Interviewer: What surface does this antibody Fv cover?

Designer: A mostly helical face of a DUF3572 domain-containing protein from Pseudomonadota, where hydrophobic side chains lie among charged ones. All structures and binding effects here are computed predictions, plausible but unmeasured.

Interviewer: The target sequence is: MKSEQAETIALQALSFLVRDDKLLSHFLMTTGLTPQELKKRIREPDLLGGVLDAILSNDTILLDFCNATSLSPETIVMARRALPGGFTIE

The starting Fv is: VH: EVQLVESGGGLVQPGGSLRLSCAASGFTFSSYDMNWVRQAPGKGLEWVSWIRPDYSWSYYADSVKGRFTISRDNAKNSLSLQMNSLRDEDTAVYYCARVDVSGDDYGLDVWGQGTTVTVSS VL: DIQMTQSPSSVSASVGDRVTITCRASQLIFDSLAWYQQKPGKAPKFLIYAASSLQSGVPSRFSGSGSGTDFTLTISSLQPEDFATYYCLQDFVPPWTFGGGTKVEIK

Modelled complex:
């Protein structure tokens, strides 16, 4: 999977995550990000990888996201592997 | 001085294609995310597309996804919007605008004058 | 998508009046709300970022307030040059969405 496609999938995941206040609050708490830092860093592949990690961390969240987008869990895993991550805030 | 100038607007039939250009000057173009925003006659503003400087990453409003392609040439300080399969509802003034996503004043801070696209059936 | 509901759609006011415009987001956007002014035939002008921070060169009679989902733009003493349409924009996450606009008319 090319990094551009993976970044697009990660942005879909971010849009999904921010619609649920509990998911968003949990993501901000576990990453230590403020909302301002999140929006300023939305262009960074490291942050986008962290968003996919949040989706992949819980099977219920992952399945809900996959159902909402018609993407397979395998596609989400492939997208995560195409993005850098784990260095800064994941 | 910071300036954005759009061009390439015109009259086109439904189903036709048009390519808009935006020439940038007075700033480091490669440091800014670039956007297209449109406004139908007598209507409000609608965000259309966003492109990042470093990653060839682009994002589109659902209303144009699959029909429009945003691109940039950082060496030429140029932003483009390729518009295919045009519809009557695409009739609008099209603005290019920049955003400094790393700045304290995050927002669409500089806009071009706009170029008019008319899709006439 | 995050929907932005802007009200009123228009307001008619006299020079010197206090004008208040509201914008409501369909979900939490924290302080990620911008305000733009557009005069007829012109591109929009950036007024306010981060809900309440005034852009450089913008007169101090303009102010923004609010956080979360409910936001307000206030013109403390309306001037003739303030005749324009005002738009809010959520810039938290894409797709970015504008409010429907508020036309301010000078009596």
């Amino acid at each position: 999977m090319k990094s551009e496609q993976a970044e697009t999938i990660a942005l879909q995941a971010l849009s999904f995550l921010v619609r649920d206040d509990k998911l968003l609050s949990h993501f901000l708490m576990t990453t230590g990000l403020t909302p301002q830092e999140l929006k300023k860093r939305i262009r960074e592949p490291d942050l986008l990888g962290g968003v996919l990690d949040a989706i992949l961390s819980n099977d219920t969240i992952l399945l809900d996201f996959c159902n909402a987008t018609s993407l397979s869990p395998e596609t989400i895993v492939m997208a995560r592997r195409a993005l850098p991550g784990g260095f800064t805030i994941e | 001085e910071v300036q954005l100038v759009e061009s390439g607007g015109g009259l086109v039939q439904p189903g036709g294609s048009l390519r808009l250009s935006c020439a940038a000057s007075g700033f480091t173009f490669s440091s800014y995310d670039m956007n297209w925003v449109r406004q139908a006659p007598g209507k409000g503003l609608e965000w259309v597309s966003w492109i990042r400087p470093d990653y060839s990453w682009s994002y589109y409003a659902d209303s144009v996804k699959g029909r429009f392609t945003i691109s940039r040439d950082n060496a030429k300080n140029s932003l483009s919007l390729q518009m295919n399969s045009l519809r009557d509802e695409d009739t609008a003034v099209y603005y290019c605008a920049r955003v400094d996503v790393s700045g304290d004043d995050y927002g669409l801070d500089v806009w071009g004058q706009g170029t008019t696209v008319t899709v006439s059936s | 998508d995050i929907q932005m509901t802007q009200s009123p759609s228009s307001v008619s006011a006299s020079v010197g009046d206090r004008v208040t415009i509201t914008c409501r987001a369909s979900q939490l956007i924290f302080d990620s709300l911008a305000w733009y002014q557009q005069k007829p035939g012109k591109a929009p002008k950036f007024l306010i970022y981060a809900a309440s921070s005034l852009q450089s060169g913008v007169p101090s009679r303009f102010s923004g307030s609010g956080s979360g989902t409910d936001f307000t733009l206030t013109i403390s003493s309306l001037q003739p040059e303030d005749f324009a349409t005002y738009y809010c924009l959520q810039d938290f996450v894409p797709p970015w969405t504008f409010g429907g606009g508020t036309k301010v008319e000078i009596k």

How do we tell the residues apart?

Designer: Binder residues carry VH or VL, and the rest belong to the target. Numbering is sequential along each chain, with no antibody scheme. Each step modifies the current lead, the best design so far.

Interviewer: What verdict would you give the first step, VH D33Y + VL P94L?

Designer: Strongly unfavourable; predicted binding falls far below the start. VH D33 in CDR-H1 normally forms a salt bridge with R43, while VL P94 in CDR-L3 rests against I42. Losing the charge or proline's rigidity could matter, but the variant cannot be placed reliably, so its contacts are unknown.

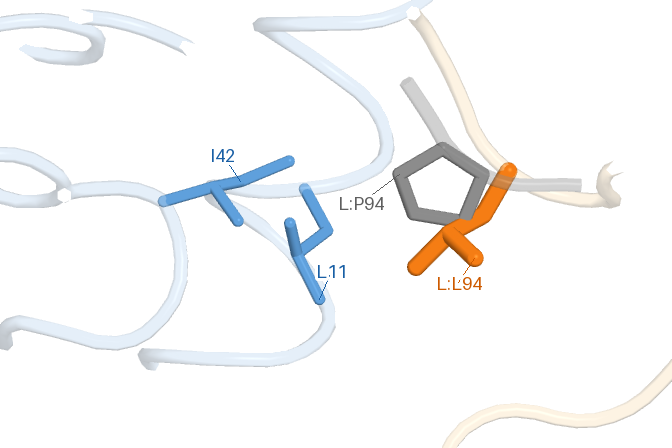
VL P94L overlaid on the earlier pose near L11 and I42, with the old side chain gray, the new one orange and target residues blue. In every panel, a dashed line is a polar contact in that particular model; the text follows the consensus of the predictions, so the two can differ.

Interviewer: Does VL F30I + VL V93F retain less affinity than the current lead?

Designer: Yes, far less is predicted. In the lead, VL F30 lies against L24 and P35, and VL V93 against L14 and V18. One mutation shrinks a hydrophobic side chain and the other enlarges one, possibly spoiling the fit, though there is no dependable pose to show it.

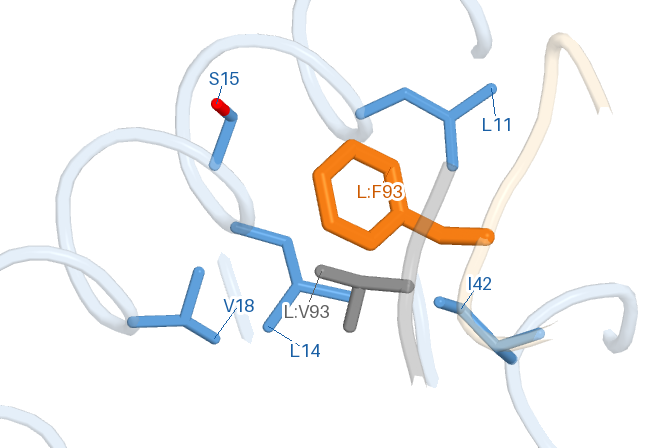
VL V93F with target L11, L14, S15, V18 and I42.

Interviewer: Does binding survive VL F92Q intact?

Designer: No, it is predicted to weaken. The ring of VL F92 nestles among V18, L24, P35, L38 and K39. Glutamine replaces that packing with a hydrogen bond to the P35 backbone, apparently a poor exchange in such a greasy hollow, even though VL F30 picks up L28.

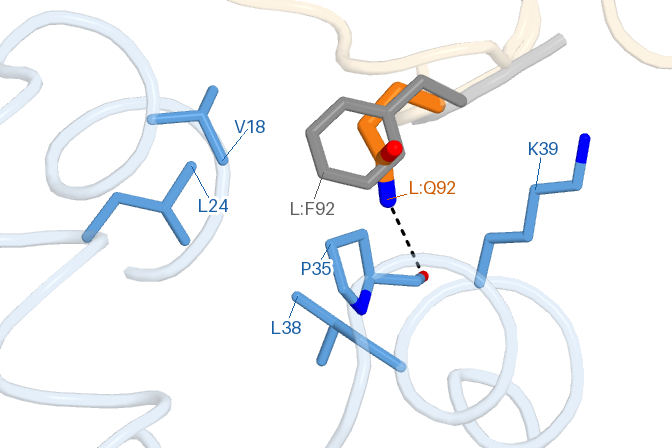
VL F92Q with target V18, L24, P35, L38 and K39.

Interviewer: What is your verdict on VL Q27D?

Designer: Favourable; predicted binding goes up. The CDR-L1 glutamine hydrogen-bonds to the V18 backbone and leans on R19. Aspartate gives up that bond but stays against R19 and adds a salt bridge to it. The charge pairing seems to outweigh both this loss and that of a backbone hydrogen bond from VH G103 to K40. This becomes the current lead.

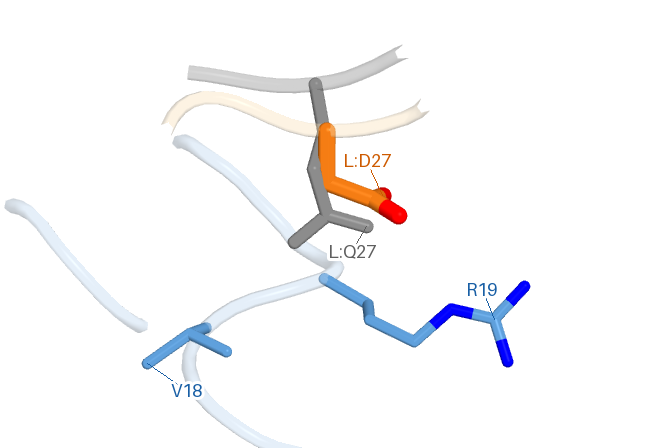
VL Q27D with target V18 and R19.

Interviewer: Does VH G103D + VH Y106W retain less affinity?

Designer: No, about the same is expected. In CDR-H3, VH G103 only grazes K40, and aspartate finds no lasting partner. Tryptophan keeps the tyrosine's contact with K39 and reaches R43, while VH D104 gains a salt bridge to K40. However, VH V101 leaves R43 and VL S32 loses its hydrogen bond to K39. These changes may cancel, and neither mutation is kept.

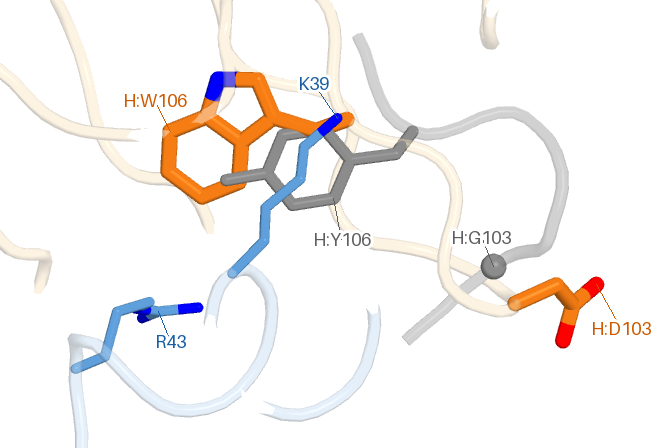
VH G103D + VH Y106W with target K39 and R43.

Interviewer: Does binding hold up under VH S56D + VH G103Q?

Designer: Yes, and the prediction improves. Direct contacts explain little: VH position 56 skims E4 before and after, and VH Q103 has no stable partner. Nearby, VH D104 gains a salt bridge to K40 and VH Y106 a hydrogen bond to the K39 backbone, although VH V101 loses R43 and VL F92 loses L38. Replacing glycine may reshape CDR-H3, but neither mutation can be credited alone. Both carry forward.

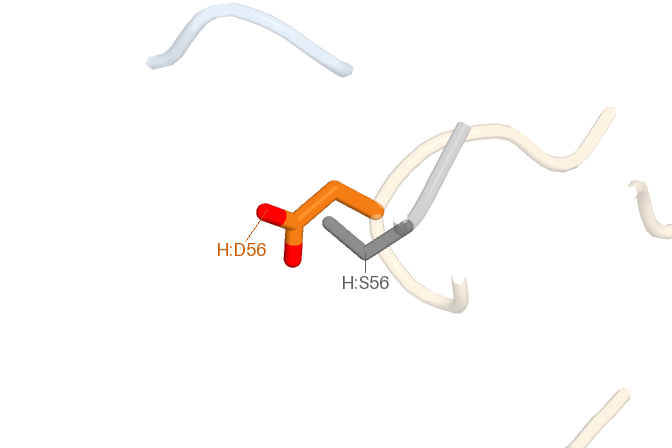
VH S56D, with no target residue near enough to draw.

Interviewer: How would you judge VL D91N + VL V93I?

Designer: Unfavourable; modelled binding goes down. The salt bridge from VL D91 to K39 becomes a hydrogen bond, while isoleucine touches L14 and V18 just as valine does. New backbone hydrogen bonds between CDR-H3 and K39 and K40 do not rescue it. The lost charge is a plausible cause, though the added bulk could contribute.

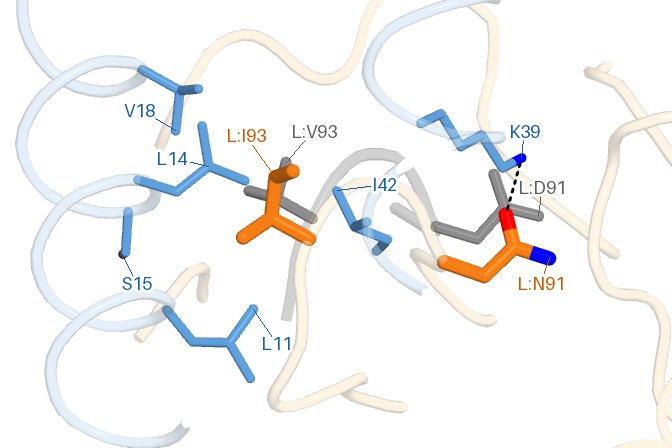
VL D91N + VL V93I with target L11, L14, S15, V18, K39 and I42.

Interviewer: Does VH W57F + VH Y106L hold less affinity than the current lead?

Designer: No, it is predicted to hold more. In CDR-H2, VH W57 rests on E7, whereas phenylalanine lies along E4, E7, T8 and L11, suggesting that the smaller ring fits this helix better. VH L106 stays against K39 but lacks the tyrosine's backbone hydrogen bond and I42 contact. Their separate effects are unknown, and both enter the current lead.

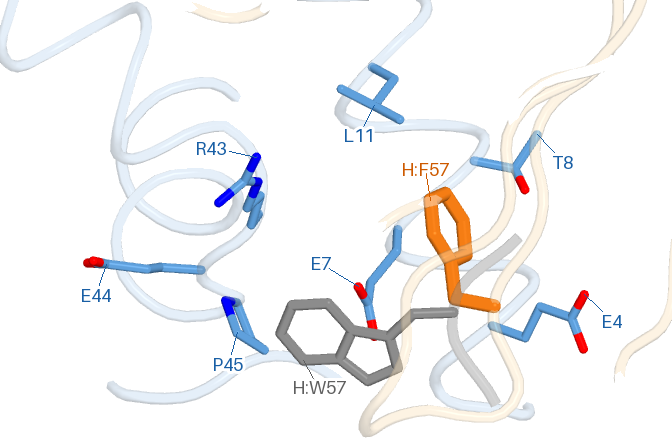
VH W57F with target E4, E7, T8, L11, R43, E44 and P45.

Interviewer: Does binding survive VL F92L intact?

Designer: No, computed binding weakens. Phenylalanine contacts V18, P35, L38 and K39, while leucine merely brushes P35 and K39. VL I2 gains contact with V18 and VL P94 a backbone hydrogen bond to S15, without making up the difference. Being hydrophobic seems insufficient here, and the ring's reach probably matters.

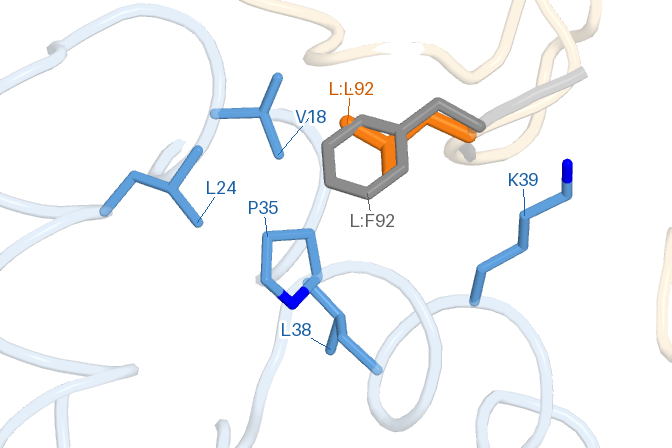
VL F92L with target V18, L24, P35, L38 and K39.

Interviewer: What verdict does VH Y59N + VL F92W get?

Designer: Very unfavourable; predicted binding drops sharply. Tryptophan keeps the phenylalanine's partners. Asparagine keeps L11 but loses the tyrosine's contact with T8. VH F57 also slips off E4 and T8, and VH D105 loses its salt bridge to K39. Thinner helix coverage, a shift forced by tryptophan, or both could be responsible.

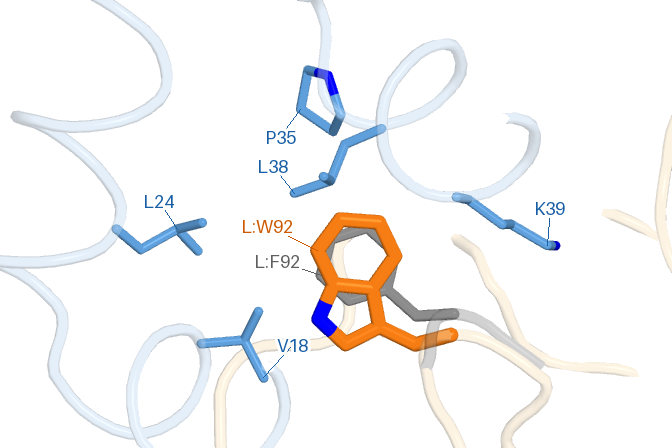
VL F92W with target V18, L24, P35, L38 and K39.

Interviewer: Does VL P94Y + VL P95N retain less affinity?

Designer: Yes, much less, by prediction. VL position 94 trades I42 for L11, and VL position 95 loses its faint touch on S15. VL V93 reaches I42, but VH W50 leaves it, VH F57 leaves T8, and VH S58 loses its hydrogen bond to E4. The adjacent prolines may hold CDR-L3 in a shape that seats both chains.

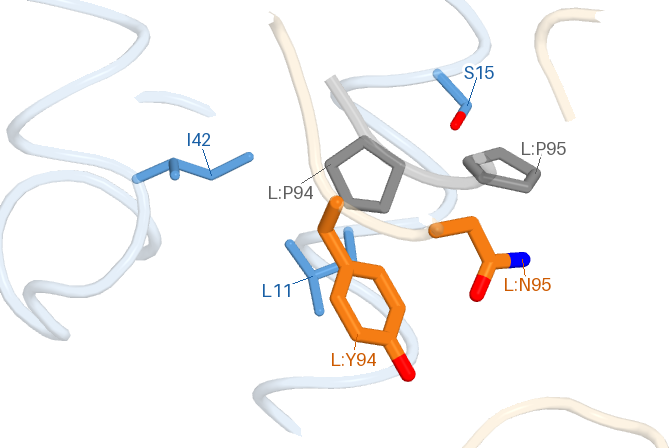
VL P94Y + VL P95N with target L11, S15 and I42.

Interviewer: Does binding come through VH D33S + VL F30Y intact?

Designer: No, it is expected to weaken. Serine offers R43 a hydrogen bond in place of aspartate's packing and salt bridge, and VH W50 loses I42. Tyrosine preserves the contacts with L24 and P35. That suggests the missing charge matters, although the added hydroxyl cannot be cleared of blame.

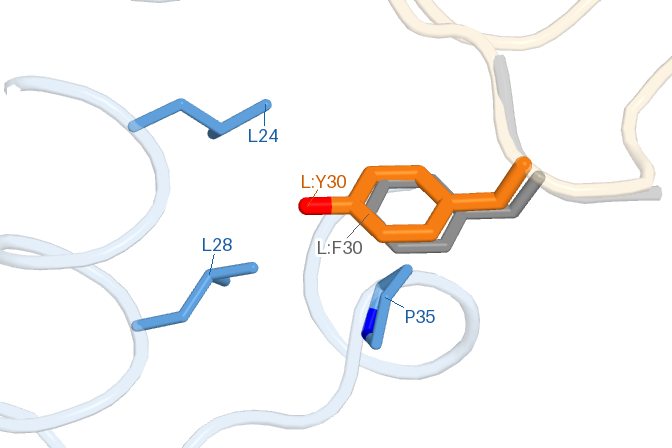
VL F30Y with target L24, L28 and P35.

Interviewer: How do you rate VH D33W + VH Y59W?

Designer: Strongly unfavourable; modelled binding plunges. Large indole rings replace the acid paired with R43 and the tyrosine lying over T8 and L11. Lost charge and crowding are reasonable suspects, but no trustworthy arrangement emerges to check them against.

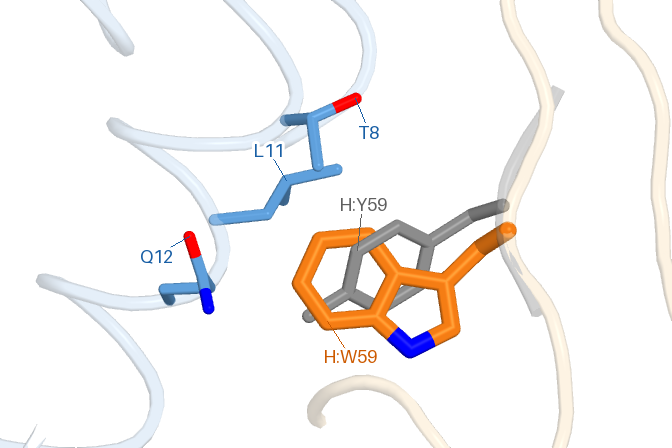
VH Y59W with target T8, L11 and Q12.

Interviewer: Does VL F30T + VL S32P keep less affinity?

Designer: Yes, predicted affinity is far lower. Threonine keeps P35 but loses the ring's contact with L24. Proline still touches K39 but has no hydroxyl for serine's hydrogen bond. K39 also loses its salt bridge with VH D105 and its packing with VL F92, so the damage appears to spread around that lysine.

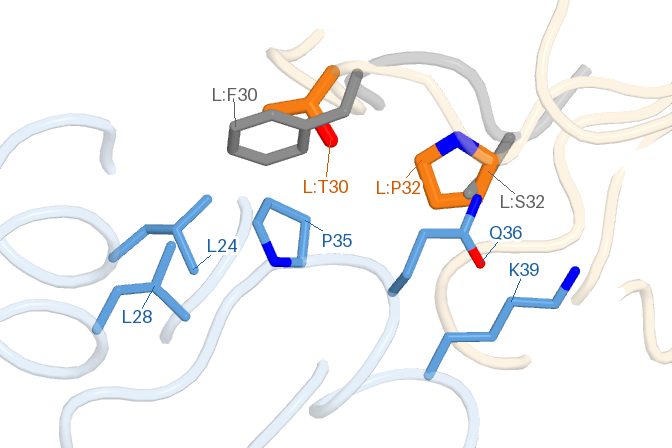
VL F30T + VL S32P with target L24, L28, P35, Q36 and K39.

Interviewer: Does binding survive VH F57R intact?

Designer: No, it weakens severely in the prediction. Arginine forms a salt bridge with E7 and reaches P45, but abandons E4, T8 and L11. VH Y59 also loses T8, and VH W50 loses I42. Despite its acidic residues, this helix seems to prefer a well-fitted ring here to a complementary charge.

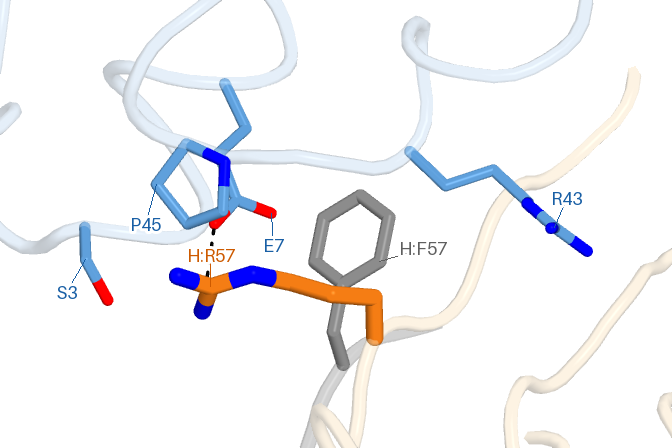
VH F57R, with the old binder overlaid on the new pose, near target S3, E7, R43 and P45.

Interviewer: What verdict would you give VL D27Q + VL P94Y?

Designer: Very unfavourable; computed binding falls steeply. Glutamine regains its hydrogen bond to the V18 backbone but surrenders the R19 salt bridge, undoing an earlier gain. Tyrosine still contacts I42, so any further cost may come from its bulk or the loss of proline's constraint, which the contacts cannot settle.

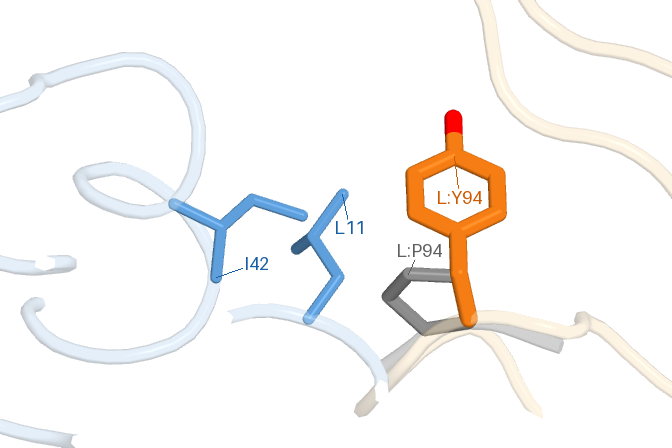
VL P94Y with target L11 and I42.

Interviewer: Which design ranks highest overall?

Designer: The one carrying VH S56D + VH W57F + VH G103Q + VH Y106L + VL Q27D. It is predicted to bind far better than the start, with a confidently modelled interface.

Its sequence is: VH: EVQLVESGGGLVQPGGSLRLSCAASGFTFSSYDMNWVRQAPGKGLEWVSWIRPDYDFSYYADSVKGRFTISRDNAKNSLSLQMNSLRDEDTAVYYCARVDVSQDDLGLDVWGQGTTVTVSS VL: DIQMTQSPSSVSASVGDRVTITCRASDLIFDSLAWYQQKPGKAPKFLIYAASSLQSGVPSRFSGSGSGTDFTLTISSLQPEDFATYYCLQDFVPPWTFGGGTKVEIK

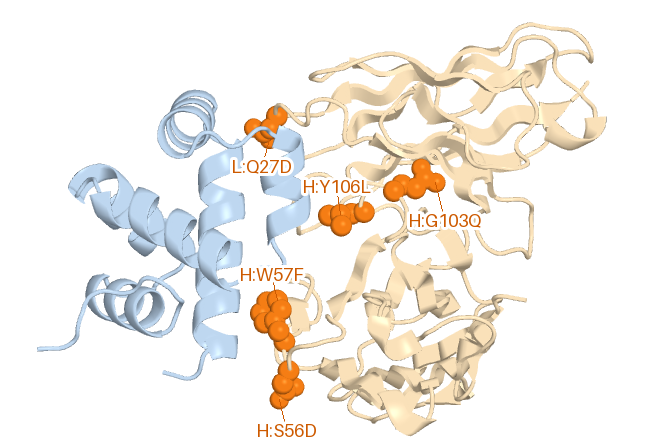
The whole final complex, with the target pale blue, the binder pale orange and side chains that differ from the start as orange spheres.

Interviewer: What does this target want from a binder?

Designer: The predictions favour acids facing its basic residues: VL D27 at R19, VH D33 at R43, VH D104 at K40, and VL D91 and VH D105 at K39, supported by the hydroxyl of VL S32. Of these, only VL D27 is isolated by a single mutation.

They also favour rings of matching size. The clearest cases are VL F92 in the hollow between V18, P35, L38 and K39, and VH F57 along the helix from E4 to L11. VH Y59 extends that helix coverage, and VL F30 covers L24 and P35. Compact VL V93 against L14 and V18, and the prolines VL P94 and VL P95, look worth keeping, though that evidence comes from paired mutations.

The predictions argue against neutralising the acids, swapping those rings for aliphatic or polar side chains, and adding bulk to CDR-L3. A new hydrogen bond or salt bridge is unlikely to pay here if it costs broad packing.